A partly aromatic protein surface poses a chemical problem: a binder must cover its rings and hydrocarbon side chains while leaving nearby polar groups with hydrogen-bond partners. Here that surface belongs to a WSC domain-containing protein from Owenia fusiformis, and the binder is a nanobody.

Target: MIPTPICLAIVFYLGCFKDRAHVAGARDMDGLGLPHGFQHQEMTIEICTNYCRTRGFKYAGVQWAYSCYCADKFGKYGNAAESACKMACKGNPNQDCGGDERNGIFLVR

Starting nanobody: QVKLEESGGGLVQAGGSLRLSCAASGRISSNYVLGWFRQTPGKERELVAAIMISGSITHYADSVKGRFTISRDNAKSTVYLQMNSLKPEDTAVYYCAAYRILSTPRYWGPGTQVTVSS

All structures and binding effects come from computer models of the interface, not from measurement. Numbering is sequential along each chain and follows no antibody scheme.

Initially, the binder's Val33, Ala50, Met52, Ile57 and His59 surround target Phe12, while its CDR3 loop lies against target Tyr13. Each variant is compared with the baseline, the best design so far.

## Variant 1

Problem: What does Met52→Ser in CDR2 do?

Solution: It is expected to reduce affinity. Both side chains touch target Phe12, but small, polar serine probably covers the ring less well.

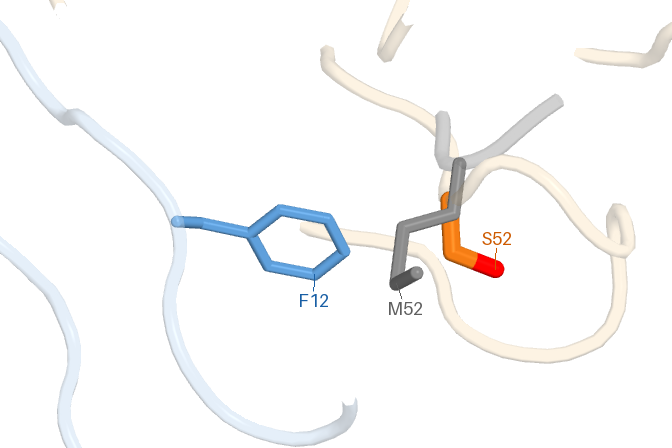
Met52→Ser beside target Phe12, with the old side chain gray, the new one orange and the target blue. Each close-up shows one of several predicted models, with close polar atoms joined by dashes; the text counts only contacts that most of the models share.

## Variant 2

Problem: How does Ala50→Tyr in CDR2 fare?

Solution: It gives a large predicted loss. Tyrosine touches target Phe12 as alanine does, but binder His59 loses contact with target Phe12 and Leu14. The added bulk may crowd this neighbour aside.

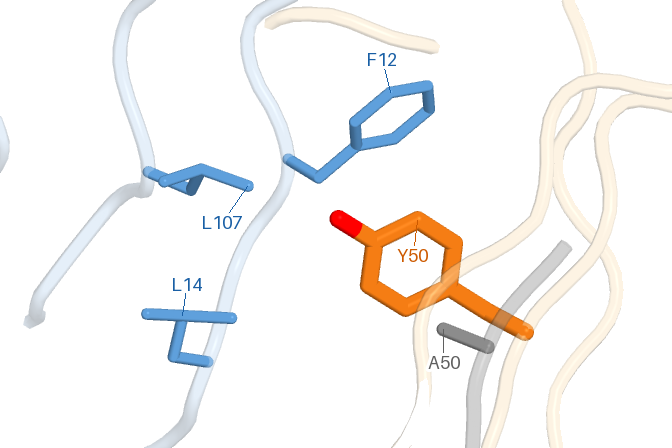
Ala50→Tyr with target Phe12, Leu14 and Leu107.

## Variant 3

Problem: What follows from Ile57→Leu in CDR2 with Thr104→Asp in CDR3?

Solution: Predicted binding is greatly reduced. In the baseline, Ile57 touches target Ile10 and Phe12, while Thr104 meets target Tyr13 and hydrogen-bonds to Asp96. The variant cannot be placed reliably. Repulsion between the two aspartates is plausible, but neither change is tested alone.

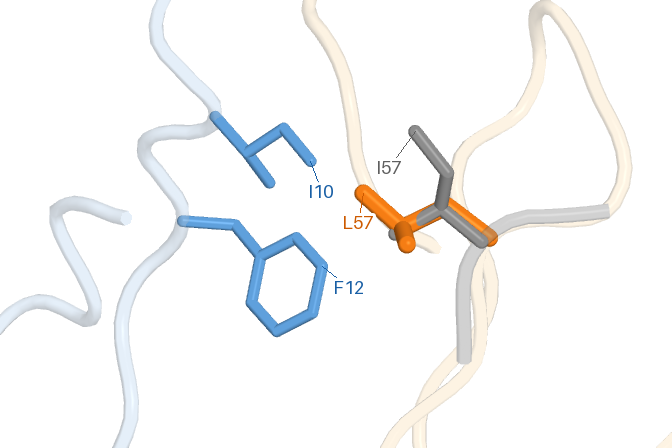
Ile57→Leu laid onto the earlier design's pose, with target Ile10 and Phe12.

## Variant 4

Problem: What is the effect of Tyr32→Trp in CDR1?

Solution: It is expected to enhance affinity and enters the baseline. Neither ring touches the target consistently, and binder Met52 loses its contact with target Phe12, so the contacts do not explain the gain.

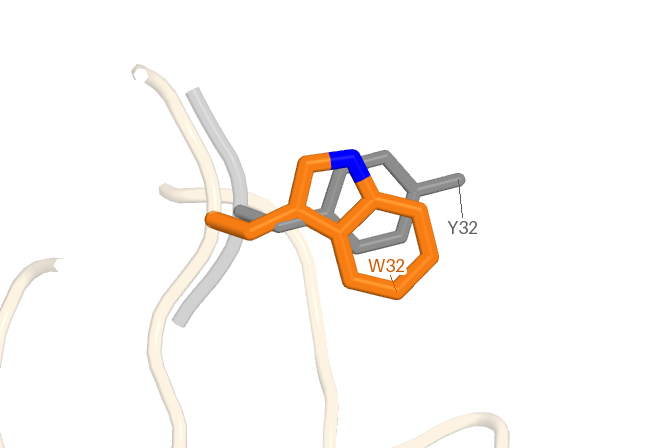
Tyr32→Trp, with no target residue close enough to draw.

## Variant 5

Problem: How does Thr104→Tyr in CDR3 compare?

Solution: Predicted binding is essentially unchanged, so threonine stays. Tyrosine keeps the contact with target Tyr13, hydrogen-bonds to the Asp96 backbone and reaches target Ile45, Cys85, Gly104 and Phe106. Elsewhere, binder Met52 and His59 gain contacts while Trp108 loses target Glu82. A wider footprint need not mean a predicted gain.

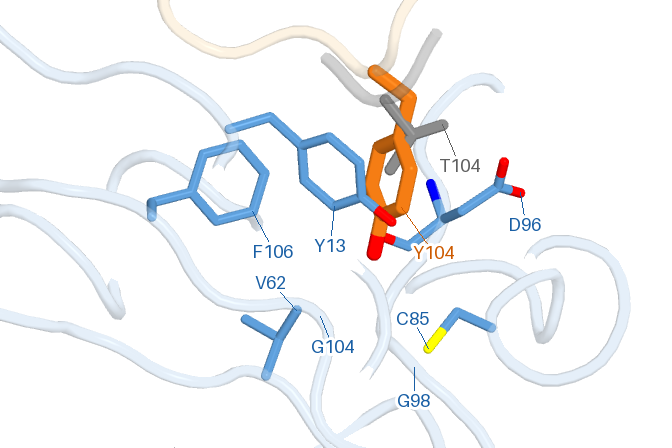
Thr104→Tyr among target residues including Tyr13, Cys85, Asp96 and Phe106.

## Variant 6

Problem: What happens when Ala50→Tyr comes with Ser103→Met in CDR3?

Solution: The pair is predicted to be damaging. Position 50 still touches target Phe12. Ser103 only grazes target Tyr13 and Phe106, whereas methionine rests on target Asn94 and Gln95. The loss is milder than with Ala50→Tyr alone, but the baseline also differs, so methionine cannot be credited.

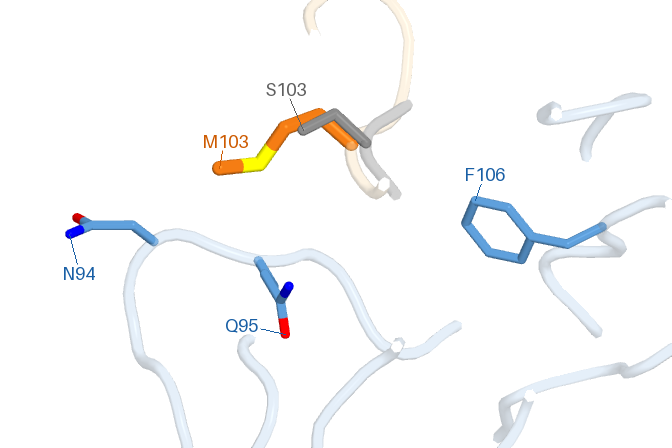
Ser103→Met with target Asn94, Gln95 and Phe106.

## Variant 7

Problem: What comes of Tyr99→Phe, which removes a hydroxyl from CDR3?

Solution: Predicted binding is reduced. The ring still lies against target Tyr13, but the hydrogen bond to that residue's backbone disappears. The hydroxyl therefore seems to provide an anchor that the ring alone cannot.

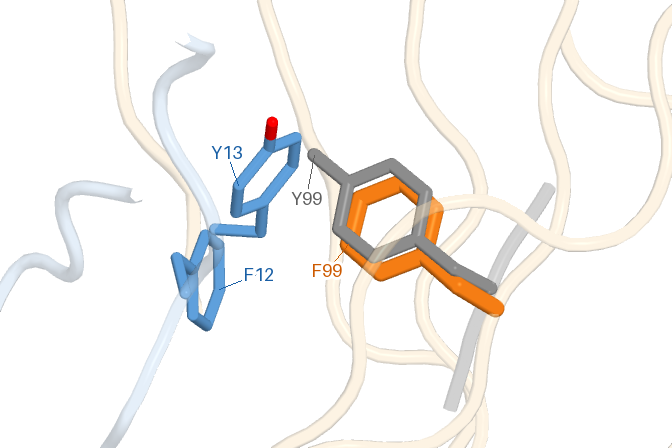
Tyr99→Phe beside target Phe12 and Tyr13.

## Variant 8

Problem: How do Val33→Leu in CDR1 and His59→Tyr in CDR2 fare together?

Solution: They bring a large predicted loss. Both positions still touch target Phe12, and binder position 59 keeps target Leu14. Two larger side chains may fit poorly around one ring, but the unchanged contacts do not identify a cause.

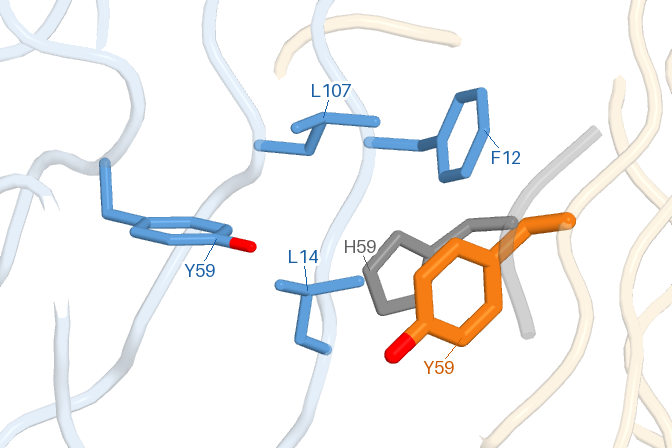
Binder His59→Tyr with the target's Phe12, Leu14, Tyr59 and Leu107.

## Variant 9

Problem: What results from Ile57→Val in CDR2 with Pro105→His in CDR3?

Solution: Predicted binding is improved, and both changes are carried forward. Valine keeps target Ile10, while histidine gives up proline's contact with target Tyr13. Binder Met52, His59 and Thr104 gain target Phe12, Tyr59 and Phe106, respectively, as binder Leu102 and Trp108 lose target Ile45 and Glu82. The interface may settle better overall, though neither change can be singled out.

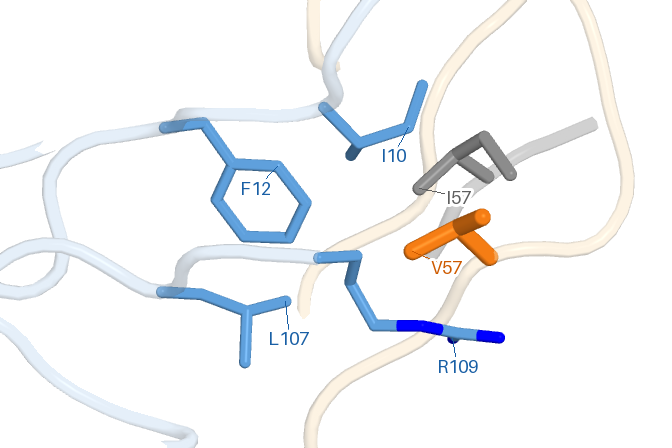
Ile57→Val with target Ile10, Phe12, Leu107 and Arg109.

## Variant 10

Problem: What does Ser103→Leu in CDR3 do?

Solution: It is expected to reduce affinity sharply. Either residue merely brushes target Tyr13, and binder Val57 even gains target Phe12, leaving the loss unexplained by contacts. Small serine may suit the shape of the loop.

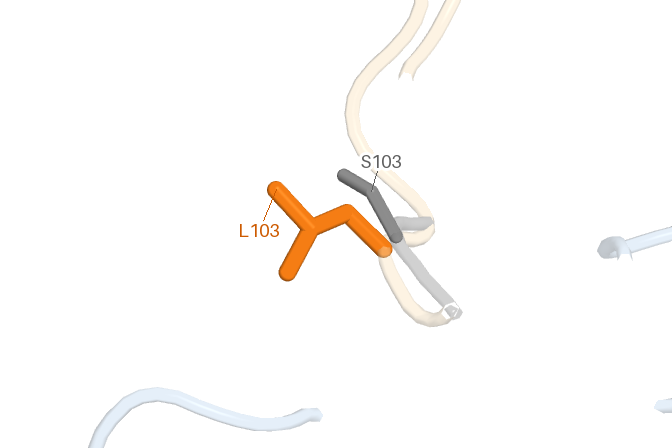
Ser103→Leu, with no target residue near enough to show.

## Variant 11

Problem: How does Gly55→Ser in CDR2 compare?

Solution: It is predicted to be advantageous and joins the baseline. Glycine makes no lasting contact, whereas serine rests against target Ile10. This extra coverage may outweigh the loss of a backbone hydrogen bond between binder Leu102 and target Val11.

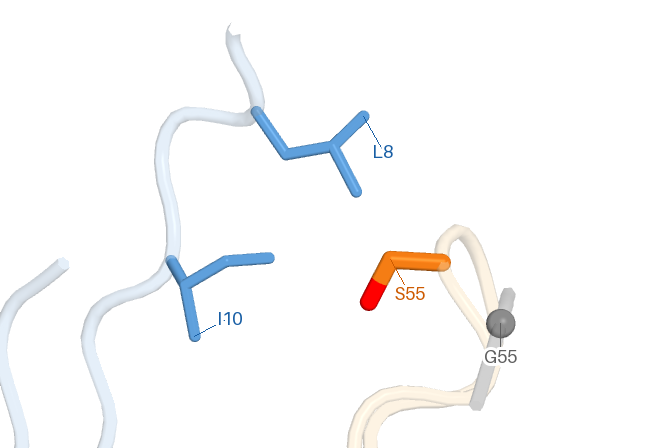
Gly55→Ser near target Leu8 and Ile10.

## Variant 12

Problem: What is the effect of Tyr99→Asp in CDR3?

Solution: The predicted loss is large. No dependable bound arrangement emerges, so the new contacts are unknown. Aspartate lacks the ring that meets target Tyr13, is probably too short for the same backbone hydrogen bond, and carries a charge that is costly to bury.

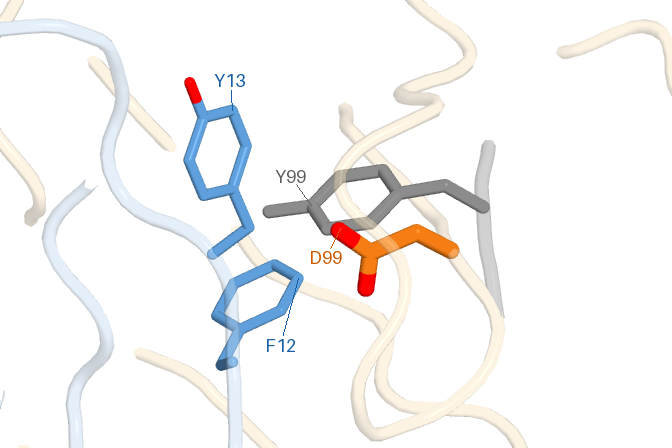
Tyr99→Asp with target Phe12 and Tyr13.

## Variant 13

Problem: What follows from Val33→Asn in CDR1 with Ile101→Ala in CDR3?

Solution: Predicted binding is greatly reduced. Asparagine keeps target Phe12 and adds a hydrogen bond to the target's Val11 backbone, but alanine scarcely reaches Val11, against which isoleucine sits. Poorer hydrophobic coverage at either position may outweigh the new bond.

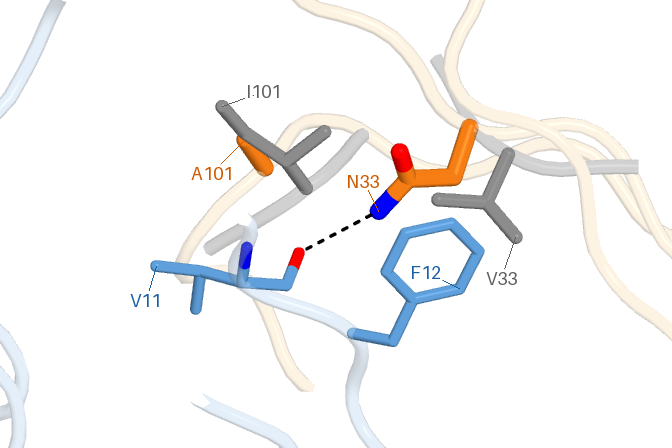
Val33→Asn and Ile101→Ala with target Val11 and Phe12.

## Variant 14

Problem: How do Tyr99→Ile and Arg106→Asn, both in CDR3, fare?

Solution: They are predicted to be severely damaging, and the modelled placement is uncertain. Both original residues touch target Tyr13. Isoleucine cannot supply tyrosine's side-chain hydrogen bond, and neutral asparagine cannot form arginine's salt bridge to target Glu82. Either deficit could contribute.

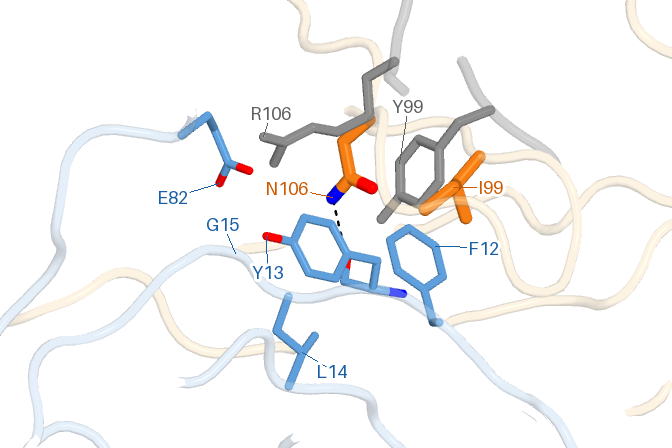
Tyr99→Ile and Arg106→Asn near target Phe12, Tyr13, Leu14 and Glu82.

## Variant 15

Problem: What comes of Met52→Tyr in CDR2 with Thr104→Val in CDR3?

Solution: A large predicted loss follows, with no trustworthy model of the complex. In the baseline, Met52 covers target Ile10 and Phe12, and Thr104 hydrogen-bonds to target Asp96. A rigid ring may fit worse than flexible methionine, and valine lacks threonine's hydroxyl, but the effects cannot be separated.

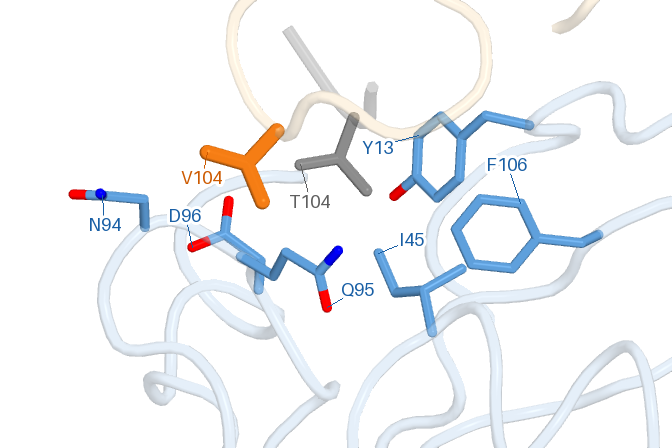
Thr104→Val among target residues including Tyr13, Asp96 and Phe106.

## Variant 16

Problem: What does Leu102→Ile in CDR3 do?

Solution: It is expected to reduce affinity. Isoleucine keeps target Val11 but trades target Glu46 for Ile45 and Phe106, while binder Ile101 and Arg106 gain hydrogen bonds to the target backbone. These contacts do not account for the loss; branching closer to the backbone may strain the loop.

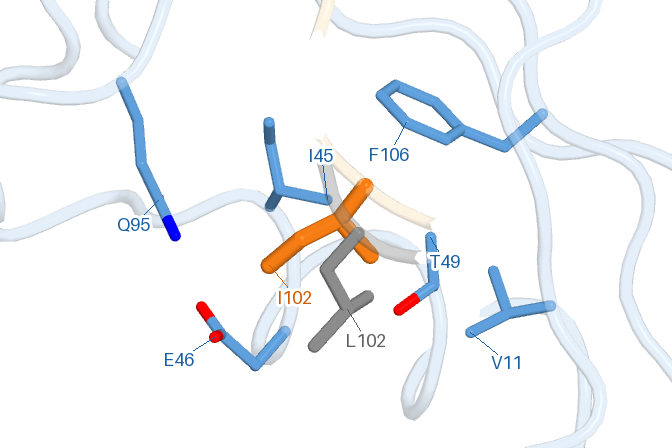
Leu102→Ile among target residues including Val11, Ile45, Glu46 and Phe106.

## What the target wants

The best design is variant 11, which carries Tyr32→Trp, Gly55→Ser, Ile57→Val and Pro105→His. Its predicted binding is greatly improved over the start, and its interface is modelled with confidence.

Final nanobody: QVKLEESGGGLVQAGGSLRLSCAASGRISSNWVLGWFRQTPGKERELVAAIMISSSVTHYADSVKGRFTISRDNAKSTVYLQMNSLKPEDTAVYYCAAYRILSTHRYWGPGTQVTVSS

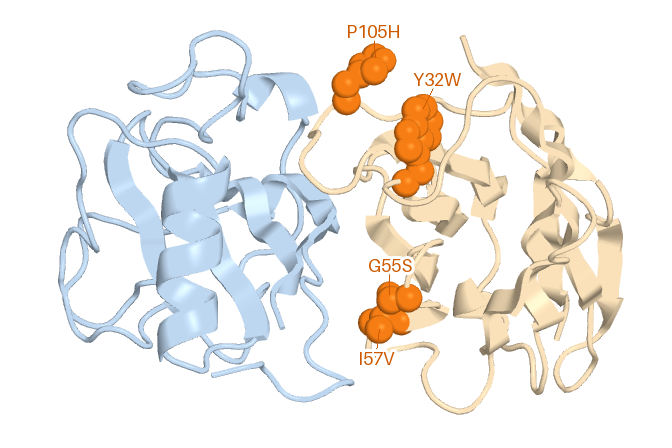
The final complex, with the target pale blue, the binder pale orange and the changed side chains as orange spheres.

Around target Ile10 and Phe12, the predictions favor compact or flexible binder side chains: Val33, Ala50, Met52, Ser55 and Val57, with His59 extending to target Leu14. In CDR3, they favor a ring bearing a hydroxyl at position 99, against target Tyr13, and aliphatic Ile101 and Leu102 over target Val11. Binder Thr104 supplies a hydrogen bond to target Asp96, with tyrosine tolerated in its place, and positive Arg106 pairs with target Glu82. Binder Trp32 and Ser103 are preferred despite little direct contact.

The predictions disfavor tyrosine at position 50, serine at 52, isoleucine at 102, leucine at 103 and every tested replacement of Tyr99. Paired changes also suggest, less firmly, avoiding extra bulk at positions 33 and 59 and a negative charge facing target Asp96.